# Design review: a minibinder for a nuclear transport factor 2 family protein

The starting design is a 94-residue minibinder that lays two helices against a nuclear transport factor 2 family protein from Vulcaniibacterium thermophilum. Nothing here has been tested at the bench: structures and effects on binding are all computed.

Target sequence: MEADAWSLEQALWTGGVETYERTLAPRALTVVPAERGLLDRAATMDAIRSAPRWSRVEMLERRDMRPRADIIVLAYRAEATREDGDAYRAWCSSVYVRERDGWRLALHQQTPLPKP

Starting design: EEDDEDEEEEDEEEREDREVIALVFAATFQNFREYARERRREGGGNERFFQERFELLFQLFYMLFGGDEEEFREFFRQFAGEDFFFFEFLRAER

Predicted structure:
């Protein structure tokens, strides 16, 4: 249990299509500040198919809470890098809901941080 | 003299939890609001597209506030501020 949500979150940063298919809720939303930053499940899957994944991520200043038995909320600062050296920092949040066969990501949001 | 530390610790944890929920809410809806405003200004807005996504977000955050409709409605009204009519339009269920 303790490894479910944080392990899922880590896997989504570096994982590909199969990871997302297993983890996204049917009506999952991804909210990021970009021109197409309000993505439903299908659009999120398309984005994962067409872009390189992060090779490394650190999740810092973590907070988790369980407002209901069937909901977990994560909040953290992400510091991620790609293989080409591109770096990205953001405050992130995720909401997981309990489905019949596991926790599923219902919401993920990213708010980019200014460079140091 | 330090006989209330356990109660103060629980109150602080509850306050911190609410601050996290408020942060998640603010970040999420700020991005939604900016995106929706930009699309409406360009004349390319799809009302169904925004209504569907706003409804999902509204339901999710309603649950995060523990299902207290009055508390959530007041928090949402304060956050919406000058965008209140826009968000009410998106939430309107006829």

Helix 1 of the binder, from Asp17 to Tyr35, crosses the target's strands at Arg63, Met65, Ser93, Leu107 and Val31 and reaches its loop residue Leu38. Helix 2, from Phe50 to Leu64, runs from the target's Leu38 and Asp40, past Leu29, Leu107 and Val95, to Ile71. Each mutant is made from the best design so far, the incumbent, and compared with it.

## 1. Arg53→Val

If Arg53→Val is made, binding to the target is likely to be poorer. In the incumbent, this helix 2 arginine lies against the target's Leu29 and Leu38 and forms a salt bridge with Asp40. Valine has neither the reach nor the charge to do the same, which may explain why the mutant cannot be placed reliably on the target.

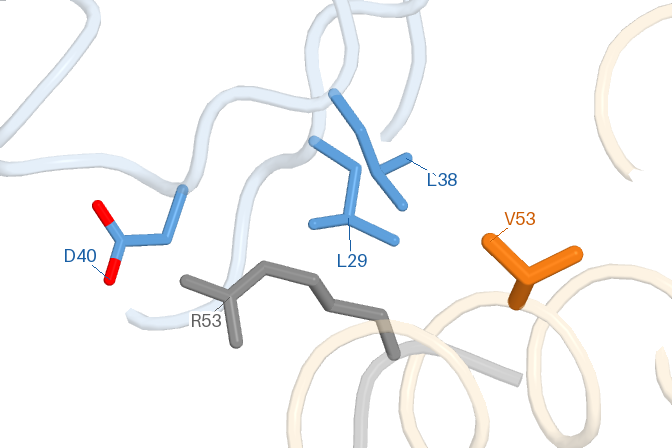
Arg53→Val overlaid on the earlier pose near the target's Leu29, Leu38 and Asp40, with the old side chain gray, the new one orange and target residues blue. Each close-up shows one of several predicted models, with close polar atoms joined by dashes; the discussion ignores those that don't recur across predictions.

## 2. Leu57→Pro + Phe61→His

My guess is that Leu57→Pro + Phe61→His weakens binding. Both original residues, a turn apart on helix 2, cover the target's Leu107, and Leu57 also meets Leu29. The mutant has no dependable pose. Proline tends to disrupt a helix and histidine is more polar than phenylalanine, so either could be responsible.

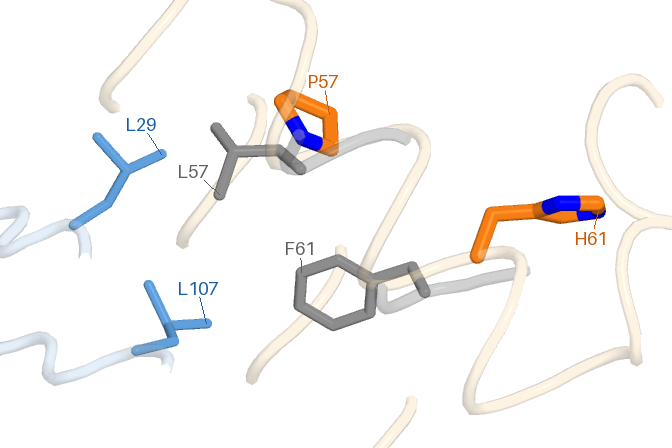
Leu57→Pro + Phe61→His overlaid on the earlier pose, with the target's Leu29 and Leu107.

## 3. Arg53→Leu + Leu57→Lys

Here Arg53→Leu + Leu57→Lys is examined. Predicted binding is diminished by it, and the binder's placement becomes uncertain. Leucine at 53 cannot pair with the target's Asp40, while lysine at 57 brings a charge to the position that covered the target's Leu29 and Leu107. Both look like chemical mismatches, though their costs cannot be separated.

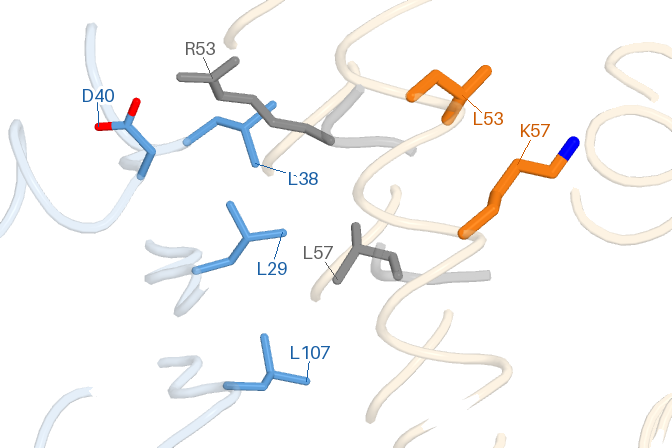
Arg53→Leu + Leu57→Lys overlaid on the earlier pose, with the target's Leu29, Leu38, Asp40 and Leu107.

## 4. Val24→Met + Leu56→Phe

With Val24→Met + Leu56→Phe, binding is likely to be poorer. Val24 on helix 1 rests on the target's Ser93, and Leu56 on helix 2 meets its Arg27 and Leu29. Both replacements are nonpolar but larger, so crowding is possible. With no trustworthy pose for the mutant, that remains conjecture.

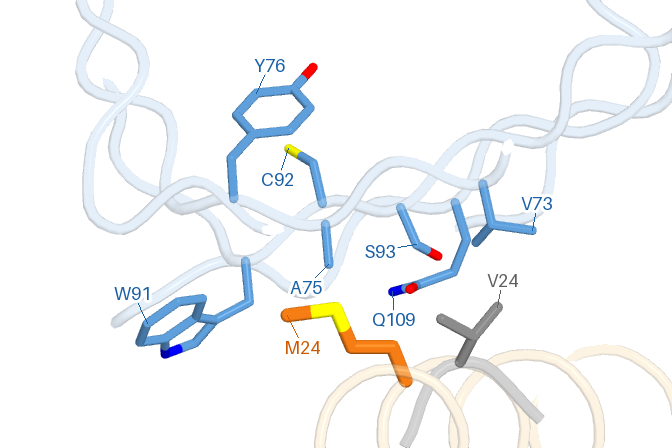
Val24→Met among target residues including Val73, Ala75, Ser93 and Gln109.

## 5. Met63→Arg

My guess is that Met63→Arg strengthens binding. Near the end of helix 2, the methionine packs against the target's Ile71. Arginine keeps that contact and adds a salt bridge to the neighbouring loop residue Asp70. A long nonpolar stem with a positive tip appears to suit this meeting of hydrophobic and acidic surface. The mutant becomes the incumbent.

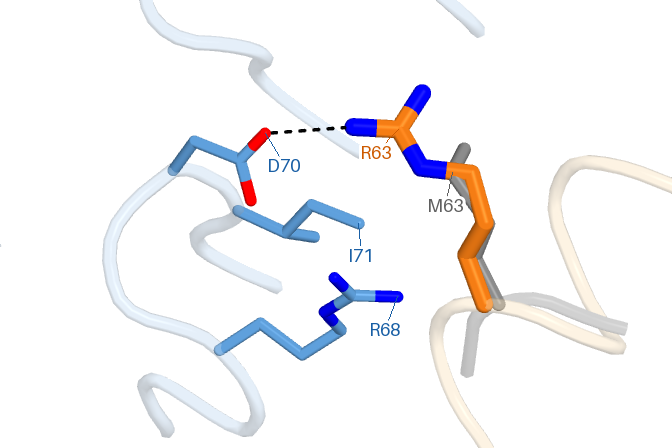
Met63→Arg beside the target's Arg68, Asp70 and Ile71.

## 6. Phe32→Val + Arg53→Leu

Here Phe32→Val + Arg53→Leu is examined. Binding is predicted to be greatly diminished, and no reliable pose emerges. In the incumbent, Phe32 on helix 1 and Arg53 on helix 2 both lean on the target's Leu38. Shortening both probably leaves it poorly covered, and leucine also gives up the charge that pairs with the target's Asp40.

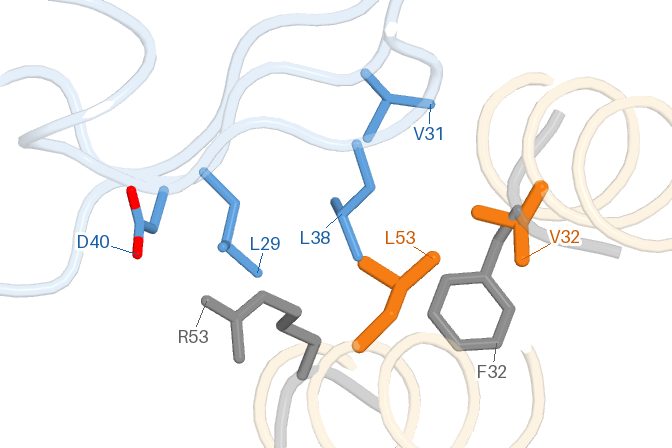
Phe32→Val + Arg53→Leu near the target's Leu29, Val31, Leu38 and Asp40.

## 7. Asn31→Asp + Arg53→Gln

If Asn31→Asp + Arg53→Gln is made, binding is likely to be far poorer. In the incumbent, Asn31 on helix 1 hydrogen bonds to the target's Gln109 and Thr111 and to the backbone of Gln110. Aspartate has the same shape but cannot donate hydrogen bonds from its side chain, and neutral glutamine at 53 cannot form the salt bridge to the target's Asp40. Either might account for the failure to settle into a pose.

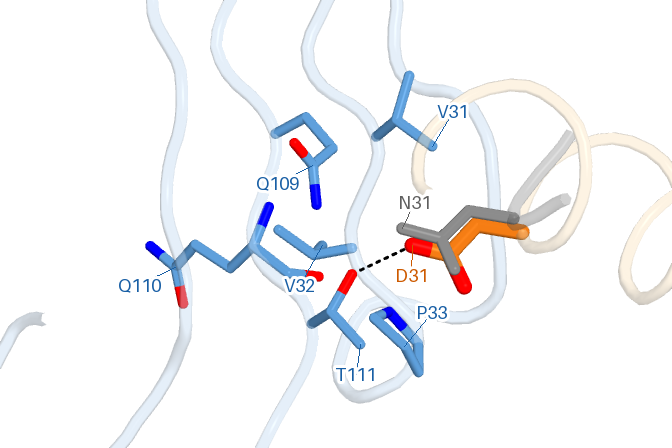
Asn31→Asp near the target's Val31, Gln109, Gln110 and Thr111.

## 8. Asn31→Ser

My guess is that Asn31→Ser weakens binding severely. This substitution alone is enough to leave the binder without a credible pose. Serine is polar, but its short side chain and lone hydroxyl probably cannot span the target's Gln109, Gln110 and Thr111 as the asparagine amide does.

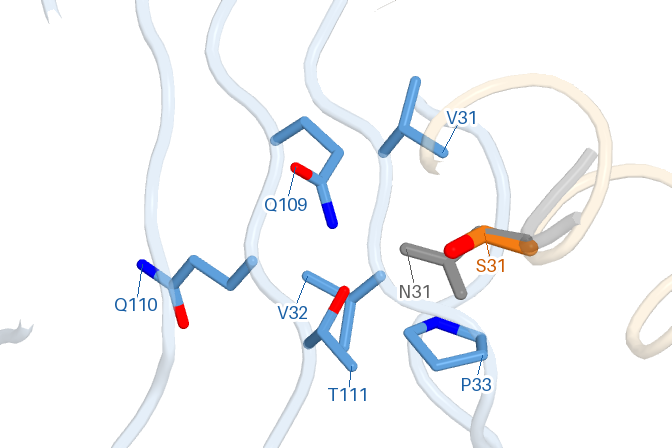
Asn31→Ser near the target's Val31, Gln109, Gln110 and Thr111.

## 9. Asp17→Glu + Val20→Phe

Here Asp17→Glu + Val20→Phe is examined. Modelled binding is greatly enhanced by it. On helix 1, the longer glutamate keeps the target's Met65 and reaches Pro67. Phenylalanine keeps the valine's contacts with the target's Arg63 and Met65 and extends onto Val73 and Ala75. The ring plausibly fills nonpolar surface that valine left open, although the gain belongs to the pair.

Elsewhere, the binder's Val24, Thr28 and Tyr35 gain contacts with the target's Val73, Gln109 and Pro33, respectively. Its Ile21, Leu57 and Leu64 lose theirs with Met65, Leu29 and Val95. This mutant is the new incumbent.

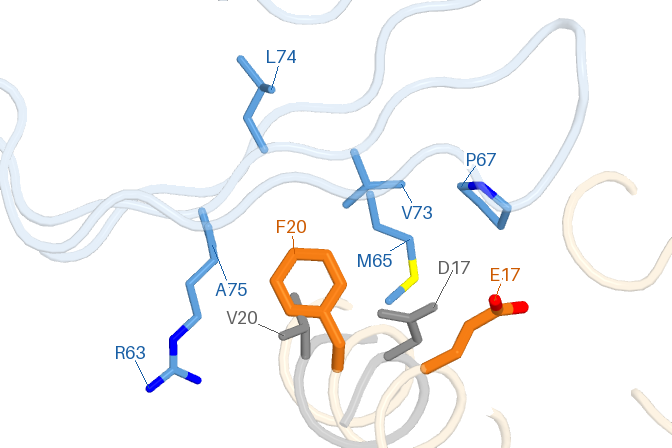
Asp17→Glu + Val20→Phe against the target's Arg63, Met65, Pro67, Val73 and Ala75.

## 10. Phe49→Lys

With Phe49→Lys, binding is likely to be much poorer. In the incumbent, this helix 2 ring packs on the target's Leu38, whereas lysine finds no lasting partner. The binder's Asn31 picks up the target's Val31, but its Val24 and Tyr35 lose Val73 and Pro33. A flexible, charged side chain seems an inadequate cover for Leu38.

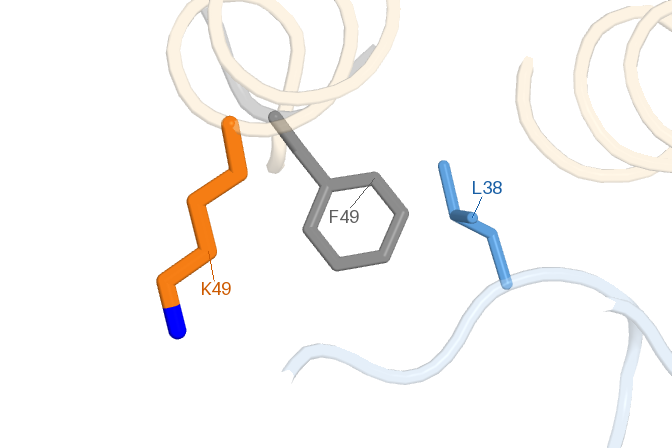
Phe49→Lys beside the target's Leu38.

## 11. Glu16→Gln + Phe20→Asn

My guess is that Glu16→Gln + Phe20→Asn weakens binding sharply. Glu16 only grazes the target's Met65, and glutamine makes no consistent contact. Asparagine at 20 holds Met65 but lets go of the target's Arg63, Val73 and Ala75. The binder's Thr28 and Tyr35 also lose Gln109 and Pro33, while Leu57 regains Leu29. Putting a small polar group on a largely nonpolar patch is the likelier cause, though it is not tested alone.

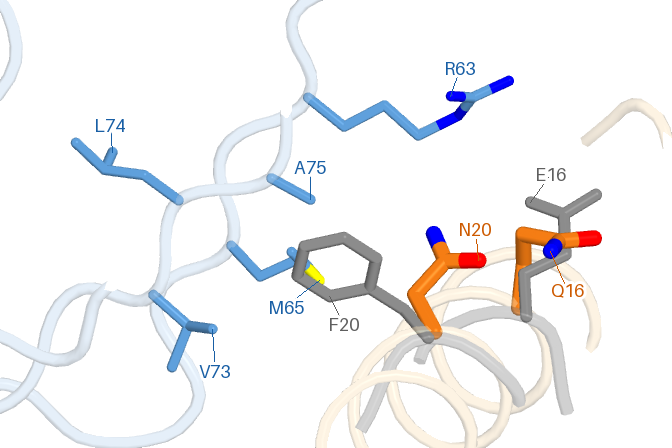
Glu16→Gln + Phe20→Asn near the target's Arg63, Met65, Val73 and Ala75.

## 12. Leu60→Asn

Here Leu60→Asn is examined. Predicted binding is greatly diminished by it. The helix 2 leucine sits on the target's Val95, Ala106 and Leu107. The mutant adopts a different pose, with asparagine hydrogen bonding to the backbone of the target's Val32 and Ala34. The original patch presumably offers an amide too little to hold the helix in place.

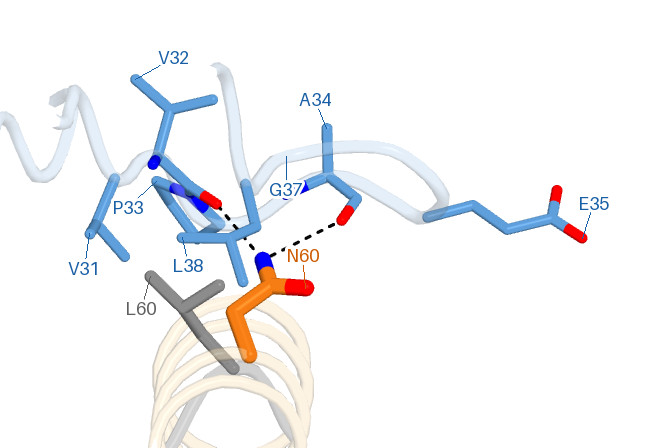
Leu60→Asn with the old binder overlaid on the new pose, near the target's Val32, Pro33 and Ala34.

## 13. Arg53→Asn + Leu60→Lys

If Arg53→Asn + Leu60→Lys is made, binding is likely to be far poorer. The incumbent's Arg53 packs on the target's Leu29 and Leu38, hydrogen bonds to the Leu38 backbone and pairs with Asp40. Asparagine is short and neutral, while lysine at 60 would bring a charge to the target's Val95, Ala106 and Leu107. No pose is convincing, consistent with the earlier single substitutions at both positions.

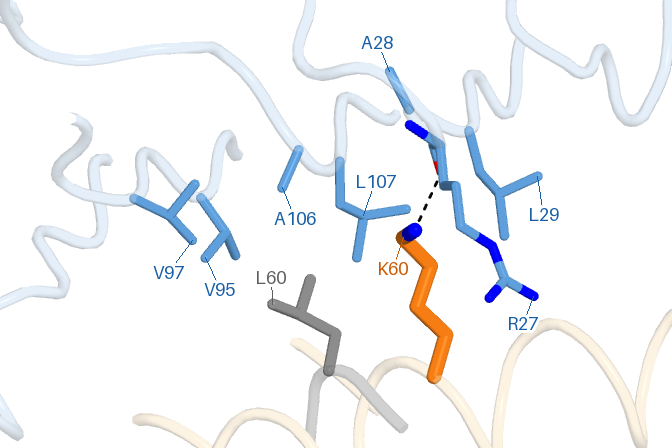
Leu60→Lys near target residues including Leu29, Val95, Ala106 and Leu107.

## 14. Phe32→Leu

My guess is that Phe32→Leu weakens binding substantially. Leucine still meets the target's Leu38 and even adds Val31, so local contacts do not explain the result. Further off, the binder's Val24, Thr28 and Tyr35 lose the target's Val73, Gln109 and Pro33, while Leu57 regains Leu29. The ring's bulk may help set how helix 1 lies.

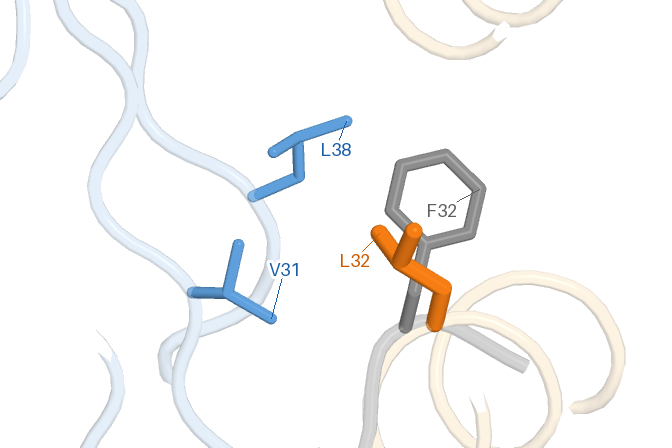
Phe32→Leu beside the target's Val31 and Leu38.

## 15. Leu56→Ile + Leu64→Ile

Here Leu56→Ile + Leu64→Ile is examined. Binding is predicted to be enhanced by it. On helix 2, Ile56 keeps the target's Leu29 but gives up Arg27. Ile64 retains the contact with the target's Ile71 and a backbone hydrogen bond to Arg68, and adds Pro67. Moving the branch point without changing size may improve the fit, but neither substitution can be credited alone. Both pass into the incumbent.

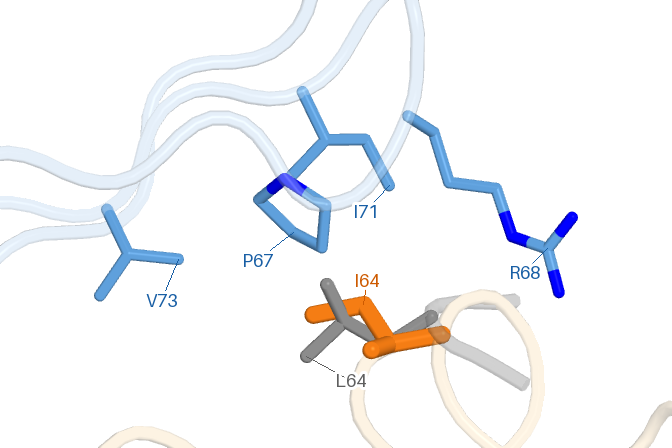
Leu64→Ile near the target's Pro67, Arg68, Ile71 and Val73.

## 16. Asn31→Ser + Gly81→Glu

With Asn31→Ser + Gly81→Glu, binding is likely to be much poorer. The asparagine's hydrogen bonds to the target's Gln109 and Thr111 disappear, and serine only brushes Val31, Gln109 and Gln110. Position 81, in a binder loop, makes no sustained target contact as either residue. Given the earlier result for Asn31→Ser alone, serine is the probable cause.

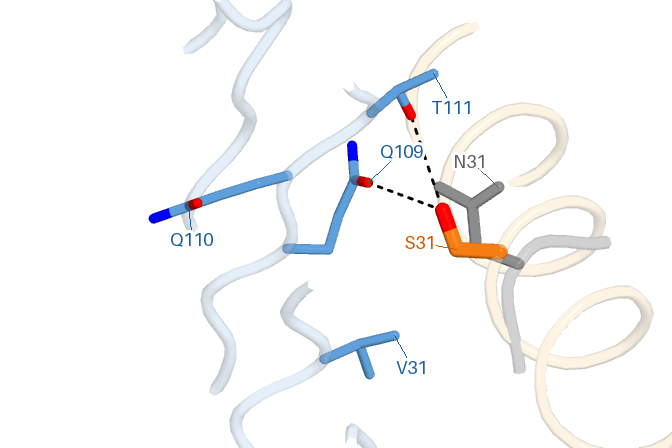
Asn31→Ser near the target's Val31, Gln109, Gln110 and Thr111.

## The resulting design

The best design is mutant 15, carrying Asp17→Glu + Val20→Phe + Leu56→Ile + Met63→Arg + Leu64→Ile. It is predicted to bind far better than the start, and its interface is modelled with confidence.

Final design: EEDDEDEEEEDEEEREEREFIALVFAATFQNFREYARERRREGGGNERFFQERFEILFQLFYRIFGGDEEEFREFFRQFAGEDFFFFEFLRAER

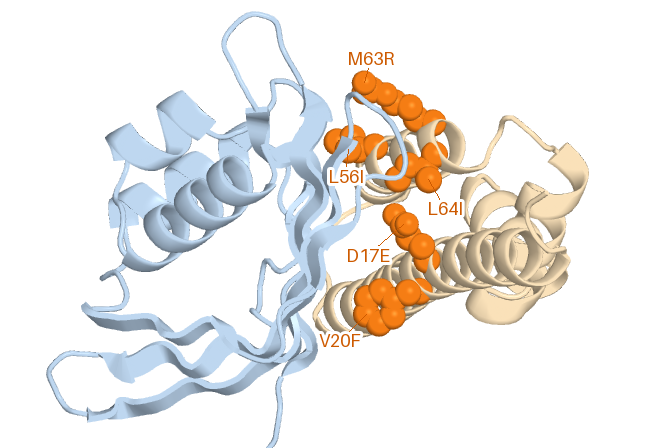
The final complex, with the target pale blue, the binder pale orange and the side chains that differ from the start shown as orange spheres.

## What the predictions favor

The predictions favor nonpolar packing from both helices, secured by well-placed polar side chains. On helix 1, they favor Phe20 over the target's Met65 and Ala75, introduced together with Glu17. Asn31 supplies an amide for the target's Gln109 and Thr111, and Phe32 a ring against Leu38. In the final model, the binder's Ile21, Phe25, Thr28 and Tyr35 add further packing, although none was varied.

On helix 2, they favor keeping Phe49 and placing nonpolar side chains at 57 and 60 over the target's Leu107. Isoleucines at 56 and 64 are favored as a pair. Arginine suits both 53 and 63, where it packs on hydrophobic target residues while reaching Asp40 and Asp70, respectively.

The clearest things to avoid, each predicted to be harmful alone, are serine at 31, leucine at 32, lysine at 49, valine at 53 and asparagine at 60. Evidence from paired substitutions also cautions against asparagine at 20, aspartate at 31, proline or lysine at 57, histidine at 61, and enlarging 24 and 56 together. Every mutant that gives up Arg53 is predicted to bind less well.